The starting design was a 120-residue nanobody (VHH) modelled against a bacterial YlxR domain-containing protein. None of the binders described here was made or assayed, so all structures and binding effects are predictions. Numbering runs sequentially along each chain and follows no antibody scheme.

Target: MALPNWYRRCIGCGEGRDKRKMLRIVKNKGQAPELDLQQKKPGRGAYVCPNSQCVMLARKKRGLERSFRCSVDDQIYEKLIQQVSAVENRKS

Starting design: QVQLQESGGGLVQPGGSLRLSCAASGSTYPPDVMGWYRQDPGKGRELVALISSDGDTLYAGSVKGRFTISRDNAKNTVYLEMSSLKPEDTAVYYCNAFLFLGPFGFEFFWGQGTQVTVSS

In silico complex, binder last:
Amino acid sequence: MALPNWYRRCIGCGEGRDKRKMLRIVKNKGQAPELDLQQKKPGRGAYVCPNSQCVMLARKKRGLERSFRCSVDDQIYEKLIQQVSAVENRKS
Amino acid sequence: QVQLQESGGGLVQPGGSLRLSCAASGSTYPPDVMGWYRQDPGKGRELVALISSDGDTLYAGSVKGRFTISRDNAKNTVYLEMSSLKPEDTAVYYCNAFLFLGPFGFEFFWGQGTQVTVSS
């Protein structure tokens, strides 16, 4: 019935999974959304699977805008793309 | 199951051009995202370019302006036009397909790779 507190849906693919396996973007009132690599920043969170396809789909669907209910600068999507590309490259 | 067949790799001089193709089979509809990764020996796979079924693209910074990705949804085929090739582009290029399975998941499929060698 109730989902565990650690489950979140990806704003790209819509799949629910462990938030600790996802990238978090945090939004606070009056501040631009920002990447939260440690998942420790206070604020409203949105989550995306750590792959370029899910980030591309999230950008196409305006997933951050939908989640935060505000306009979002494309720079945060570009930062997400750079972050997932670095992770993919390091994992072999 | 989706199968990916790459073609078009080879040996080329610096400044030259190649066109890679990848045909997907075994899918009842076009993959949601197709694209290319590449791998140097001893390193992980690096994103090169992606294209969605409605034509949105994403390029790695190292290839912007030199490579163009396109797709033909009727043929379930993705293409990579590579120009102004550099020795640093030498790698095995892997085709990738991403299929959205609805709200509960997705699958990745990979080709077996095609060698691109840019001689210095």

The binder sat mainly on the target helix spanning Ser52 to Lys60. Its Tyr37 and Asn96 hydrogen-bonded to the target's Gln53, which was also surrounded by the binder's Val33, Leu50, Phe98 and Phe108. CDR2 lay over the target's Met56 and reached Lys60 and Ile81, while Phe100 and Phe106 of CDR3 met the target's Cys13. This design was the first incumbent, the best so far, on which each variant was built.

The first variant combined I51L and T57Y in CDR2. Ile51 had grazed the target's Met56, and Thr57 had grazed Met56 and Arg59. With both installed, the binder was predicted to be inferior. It had no reliable pose on the target. Such light contacts do not explain the loss, though removing two β-branched side chains may have unsettled the strands around the loop.

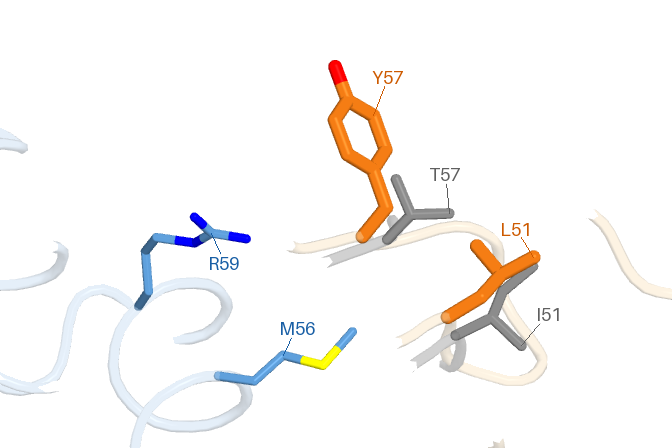
I51L and T57Y near the target's Met56 and Arg59, with old side chains in gray, new ones in orange and target residues in blue. Only one of the repeated predictions is pictured each time, with dashes for its possible hydrogen bonds; a bond that most other predictions lack is treated as absent in the text.

N96K and F108G came together in CDR3. Asn96 had hydrogen-bonded to the target's Gln53, and Phe108 had rested against Asn51 and Gln53. Against the incumbent, this variant lost on predicted affinity, and its placement was uncertain. Lysine is a poor stand-in for a short amide and glycine offers no side chain, so either could have weakened the hold on Gln53.

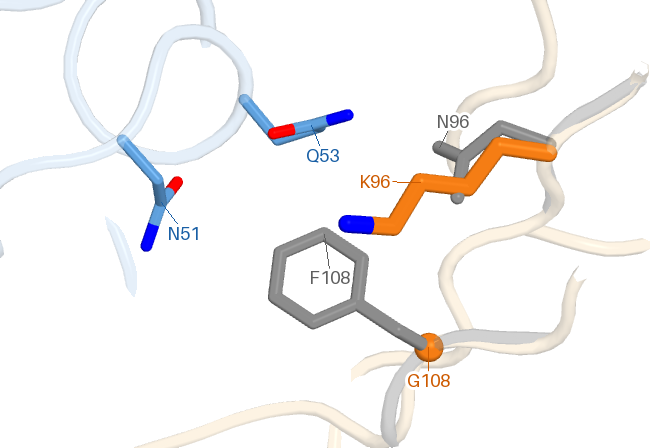
N96K and F108G, laid onto the incumbent's pose beside the target's Asn51 and Gln53.

V33A in CDR1 was paired with G105D in CDR3. Val33 had lain against the target's Gln53 and Leu57, while Gly105 had only brushed Glu15. The variant's modelled affinity probably sank below the incumbent's. No dependable binding mode emerged. Alanine may have left a gap over Leu57, or the aspartate may have been repelled by Glu15.

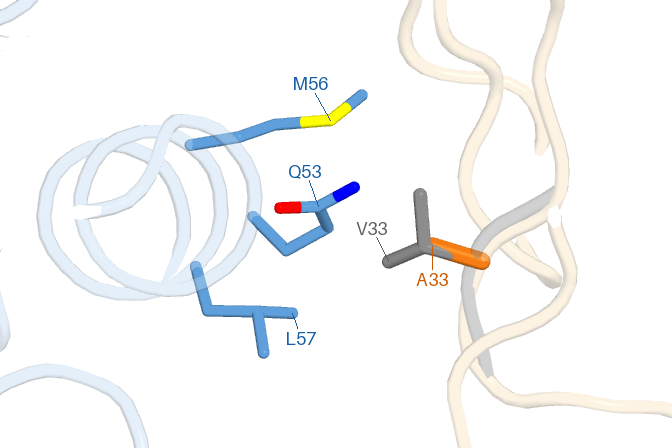
V33A, laid onto the incumbent's pose near the target's Gln53, Met56 and Leu57.

L58Y changed a CDR2 leucine that had contacted the target's Met56 and Ile81. As far as binding the target went, the substitution was predicted to be detrimental, and the complex was poorly defined. With the surrounding residues as they stood, the larger ring may not have found room.

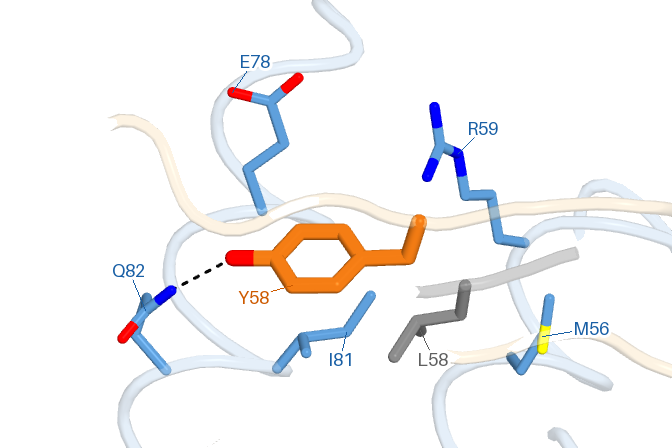
L58Y among the target's Met56, Arg59, Glu78, Ile81 and Gln82.

D56I replaced a CDR2 aspartate in glancing contact with the target's Met56 and Lys60. With D56I installed, the binder was expected to be inferior. It could not be placed with confidence. Removing a negative charge near a lysine might have cost something in this setting, but the contacts were too faint to establish a cause.

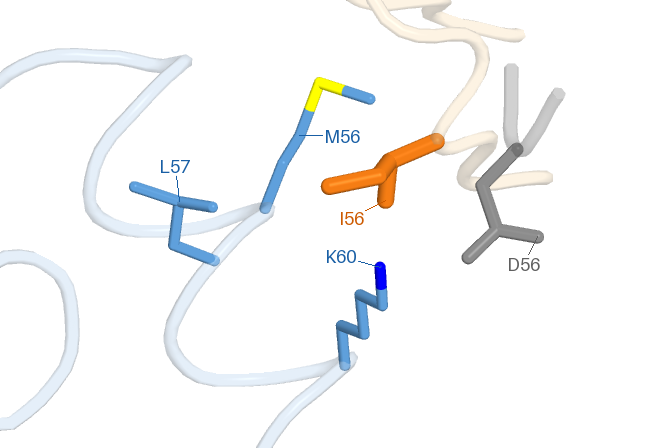
D56I near the target's Met56, Leu57 and Lys60.

F98L altered the CDR3 ring that had covered the target's Gln53, Cys54 and Leu57. Against the incumbent, the variant lost on computed affinity and had no settled pose. Leucine is still hydrophobic, which suggested that the size or flatness of phenylalanine mattered here.

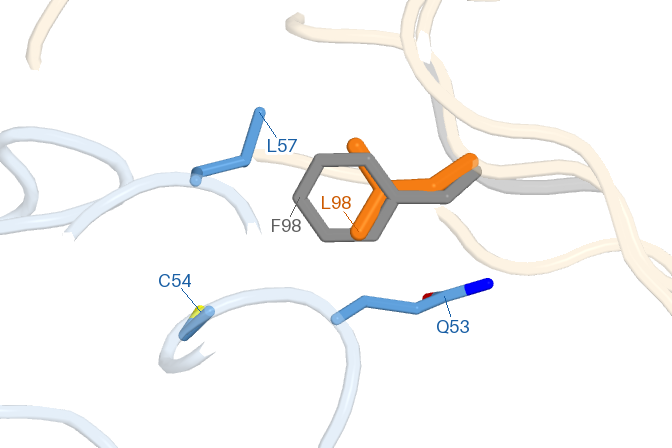
F98L beside the target's Gln53, Cys54 and Leu57.

F104L and G105M changed neighbouring CDR3 residues, both of which had skimmed the target's Glu15. The variant's predicted affinity probably fell below the incumbent's, with its position on the target unresolved. Little direct contact was at stake, so one possibility is that the loop relied on backbone angles most accessible to glycine.

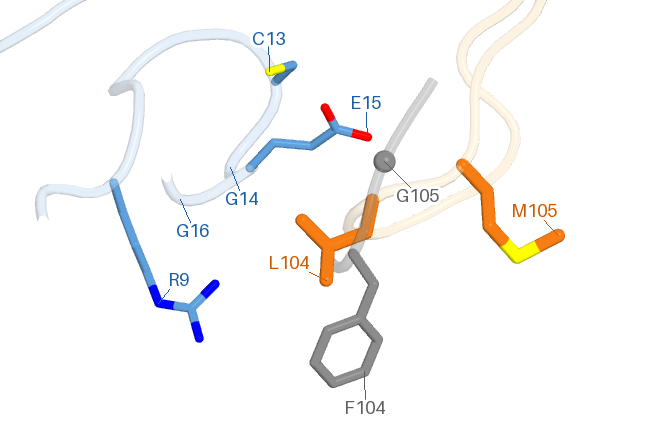
F104L and G105M near the target's Arg9 and the stretch from Cys13 to Gly16.

F98H put histidine in place of the ring lying across the target's Gln53, Cys54 and Leu57. For binding, the substitution was computed to be detrimental. The model gave no trustworthy pose. Histidine is flat and aromatic but smaller and more polar, so a ring alone seemed insufficient against this partly hydrophobic patch.

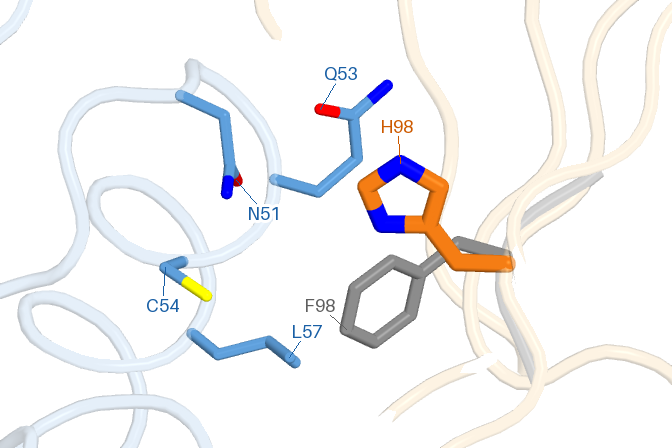
F98H, laid onto the incumbent's pose by the target's Asn51, Gln53, Cys54 and Leu57.

F104S and F108R replaced two CDR3 phenylalanines, the first at the fringe of the target's Glu15 and the second against Asn51 and Gln53. With the pair installed, the binder was predicted to be inferior, and its docking was uncertain. Phe108 had more contact to lose, which made it the likelier cause, although the two effects were not separated.

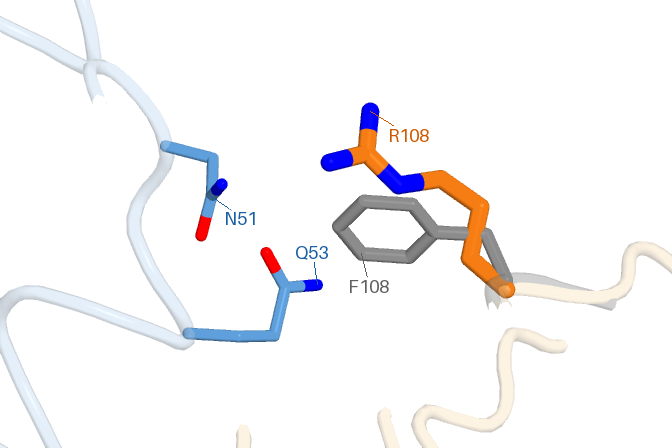
F108R, laid onto the incumbent's pose next to the target's Asn51 and Gln53.

F98S was combined with G102K, also in CDR3. Phe98 had spanned the target's Gln53, Cys54 and Leu57, whereas Gly102 had made no consistent contact. Against the incumbent, the variant lost on modelled affinity, and no convincing complex formed. A small, polar serine fitted the pattern of the other losses at position 98, though the lysine may have contributed.

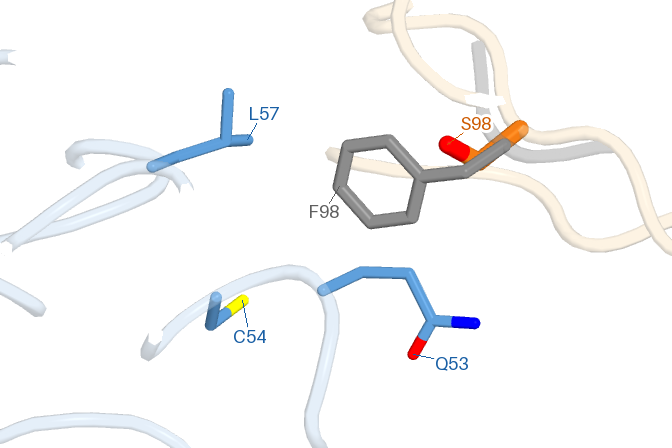
F98S, laid onto the incumbent's pose facing the target's Gln53, Cys54 and Leu57.

F106Y and F108L were made together in CDR3. Phe106 had leaned on the target's Cys13 and Cys54, and Phe108 on Asn51 and Gln53. The variant's computed affinity probably dropped below the incumbent's. Its pose was unreliable. The added hydroxyl may have crowded the cysteines, or leucine may have covered Gln53 less well than a ring.

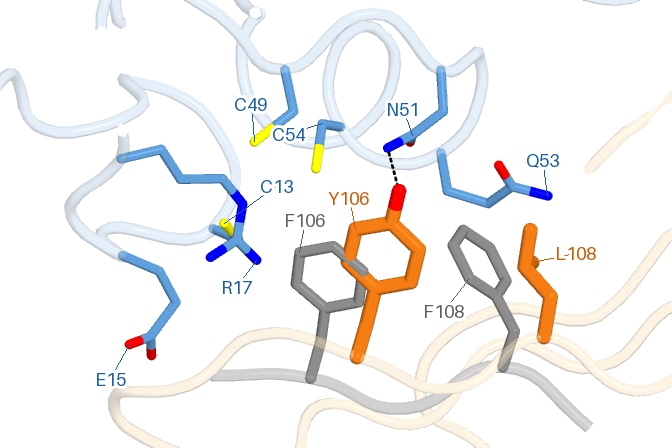
F106Y and F108L near the target's Cys13, Cys49, Asn51, Gln53 and Cys54.

D54P replaced the CDR2 aspartate that had formed a salt bridge with the target's Lys60. As far as binding went, it was predicted to be detrimental, leaving no well-defined pose. Proline both removes the charge and constrains the backbone, so the loss could have reflected a distorted turn as much as a missing salt bridge.

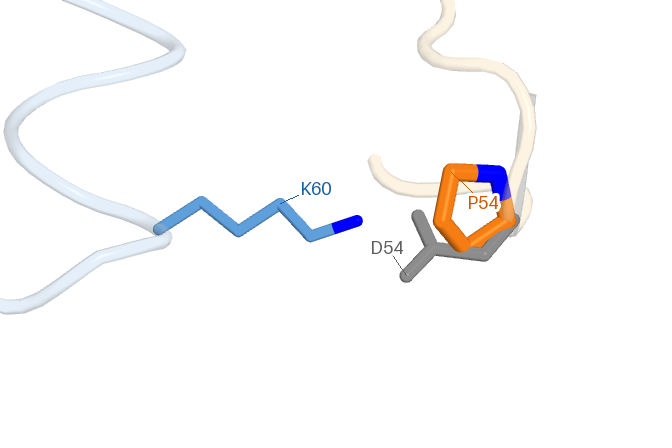
D54P, laid onto the incumbent's pose opposite the target's Lys60.

D54R in CDR2 came with G105Y in CDR3. Asp54 had paired with the target's Lys60, and Gly105 had lightly touched Glu15. With both installed, the binder was expected to be inferior and could not be positioned reliably. Arginine facing lysine would plausibly repel, and a bulky tyrosine may also have strained CDR3.

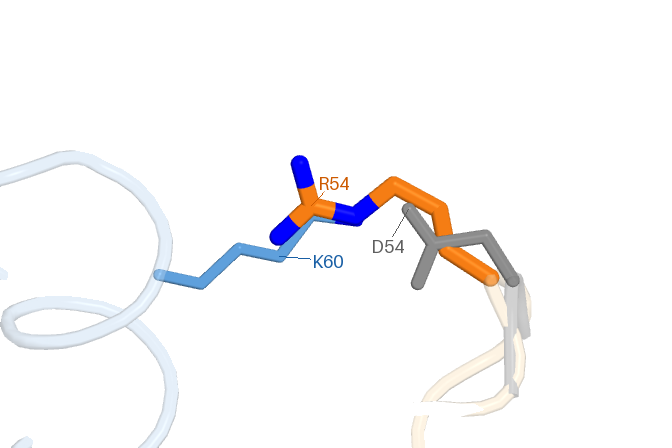
D54R, laid onto the incumbent's pose near the target's Lys60.

F100V changed the CDR3 phenylalanine that had pressed against the target's Cys13. Against the incumbent, the variant won on predicted affinity by a large margin and became the new incumbent. Val100 made only light contact with Cys13 and Leu57, while in CDR2 the binder's Asp56 gained a salt bridge to the target's Arg59. The substitution stood alone, so the gain belonged to it, despite the reduced local contact. The ring had perhaps been too bulky to let the rest of the binder seat properly.

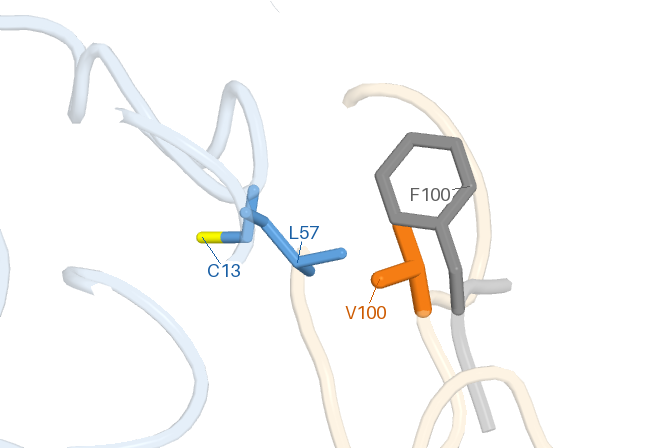
F100V beside the target's Cys13 and Leu57.

D56I and L58Y were then combined on the Val100 incumbent. There, Asp56 had touched the target's Met56 and paired with Arg59, and Leu58 had contacted Met56 and Ile81. The variant's modelled affinity probably rose above the incumbent's, by a clear margin, and both substitutions were carried forward. Ile56 lay against Met56, Arg59 and Lys60, presumably using the nonpolar stems of the two basic residues, and Tyr58 against Glu78 and Ile81. In the framework, Arg45 gained a backbone hydrogen bond to the target's Asn89, and Lys64 a salt bridge to Glu78.

The gain came even though the salt bridges from binder positions 54 and 56 were both gone. Each substitution had lost when made alone in the starting design, so they may have needed each other, the seating allowed by Val100, or both.

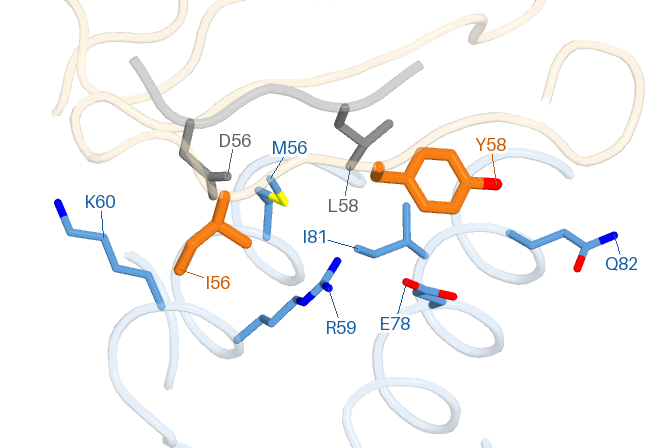
D56I and L58Y among the target's Met56, Arg59, Lys60, Glu78, Ile81 and Gln82.

S52T in CDR2 was paired with F106P in CDR3. Ser52 had just reached the target's Met56 and Lys60, and Phe106 had lain against Cys13, Cys49 and Cys54. For binding the target, the pair was predicted to be beneficial, and this variant became the incumbent. Thr52 sat firmly on Met56, Pro106 met Cys13 and Glu15, and Val100 closed onto Cys13. Threonine's extra methyl may have improved the fit, and proline may have stiffened CDR3 while relieving bulk, but neither was tried alone.

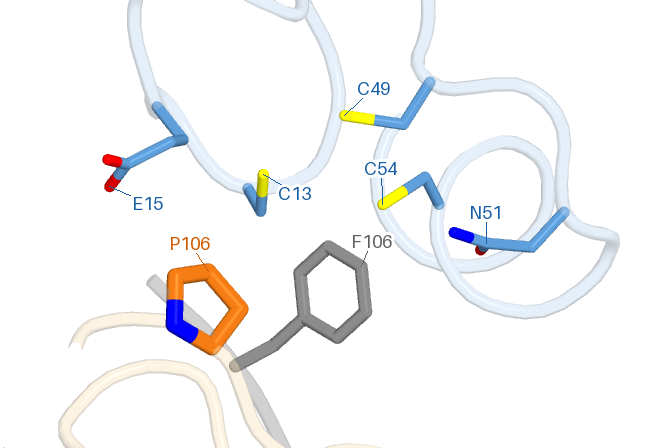
F106P near the target's Cys13, Glu15, Cys49, Asn51 and Cys54.

That variant was the best overall, carrying S52T, D56I, L58Y, F100V and F106P. It had a confidently modelled interface and was predicted to bind far better than the starting design.

Final design: QVQLQESGGGLVQPGGSLRLSCAASGSTYPPDVMGWYRQDPGKGRELVALITSDGITYYAGSVKGRFTISRDNAKNTVYLEMSSLKPEDTAVYYCNAFLVLGPFGPEFFWGQGTQVTVSS

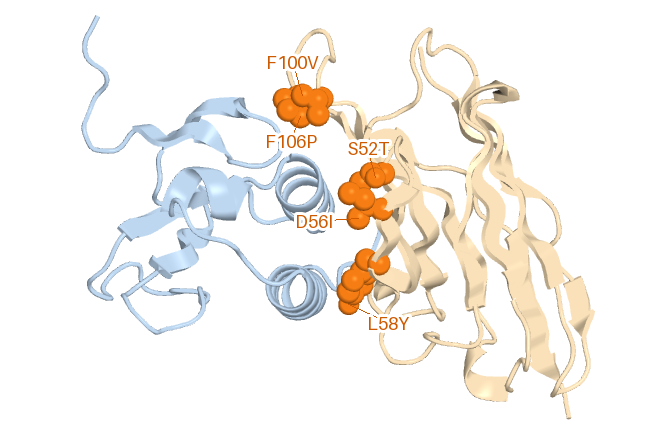
The whole final complex, with the target in pale blue, the binder in pale orange and side chains that differ from the start as orange spheres.

The predictions favored keeping the target's Gln53 enclosed, with hydrogen bonds from the binder's Tyr37 and Asn96 and nonpolar cover from Val33, Leu50, Phe98 and Phe108. Position 98 had the firmest support for a large hydrophobic ring, since leucine and histidine each lost alone. Positions 33, 96 and 108 were changed only in pairs, so the case for them was weaker. Near the target's Cys13, compact side chains were favored: valine at binder position 100 and, less certainly, proline at 106.

Along the target's Met56, Arg59 and Lys60, the predictions favored close nonpolar contact from Thr52 and Ile56, with hydrogen bonds from Ser53 to Lys60 and, through the backbone, from Thr57 to Arg59. Tyr58 bridged the target's Met56, Ile81 and Gln82. The framework extended the interface, with Leu47 on the target's Ser85, Lys64 paired with Glu78, and Arg45 hydrogen-bonded to the C-terminal tail.

The choices the predictions disfavored were a bulky ring at binder position 100, a smaller or polar residue at 98 and proline at 54. Arginine at 54 and replacements for Gly105 also appeared only in losing variants, always alongside another change. Ile56 and Tyr58 were favored only together and with Val100 present, so substitutions that lose on one background may deserve another look once the fit has changed.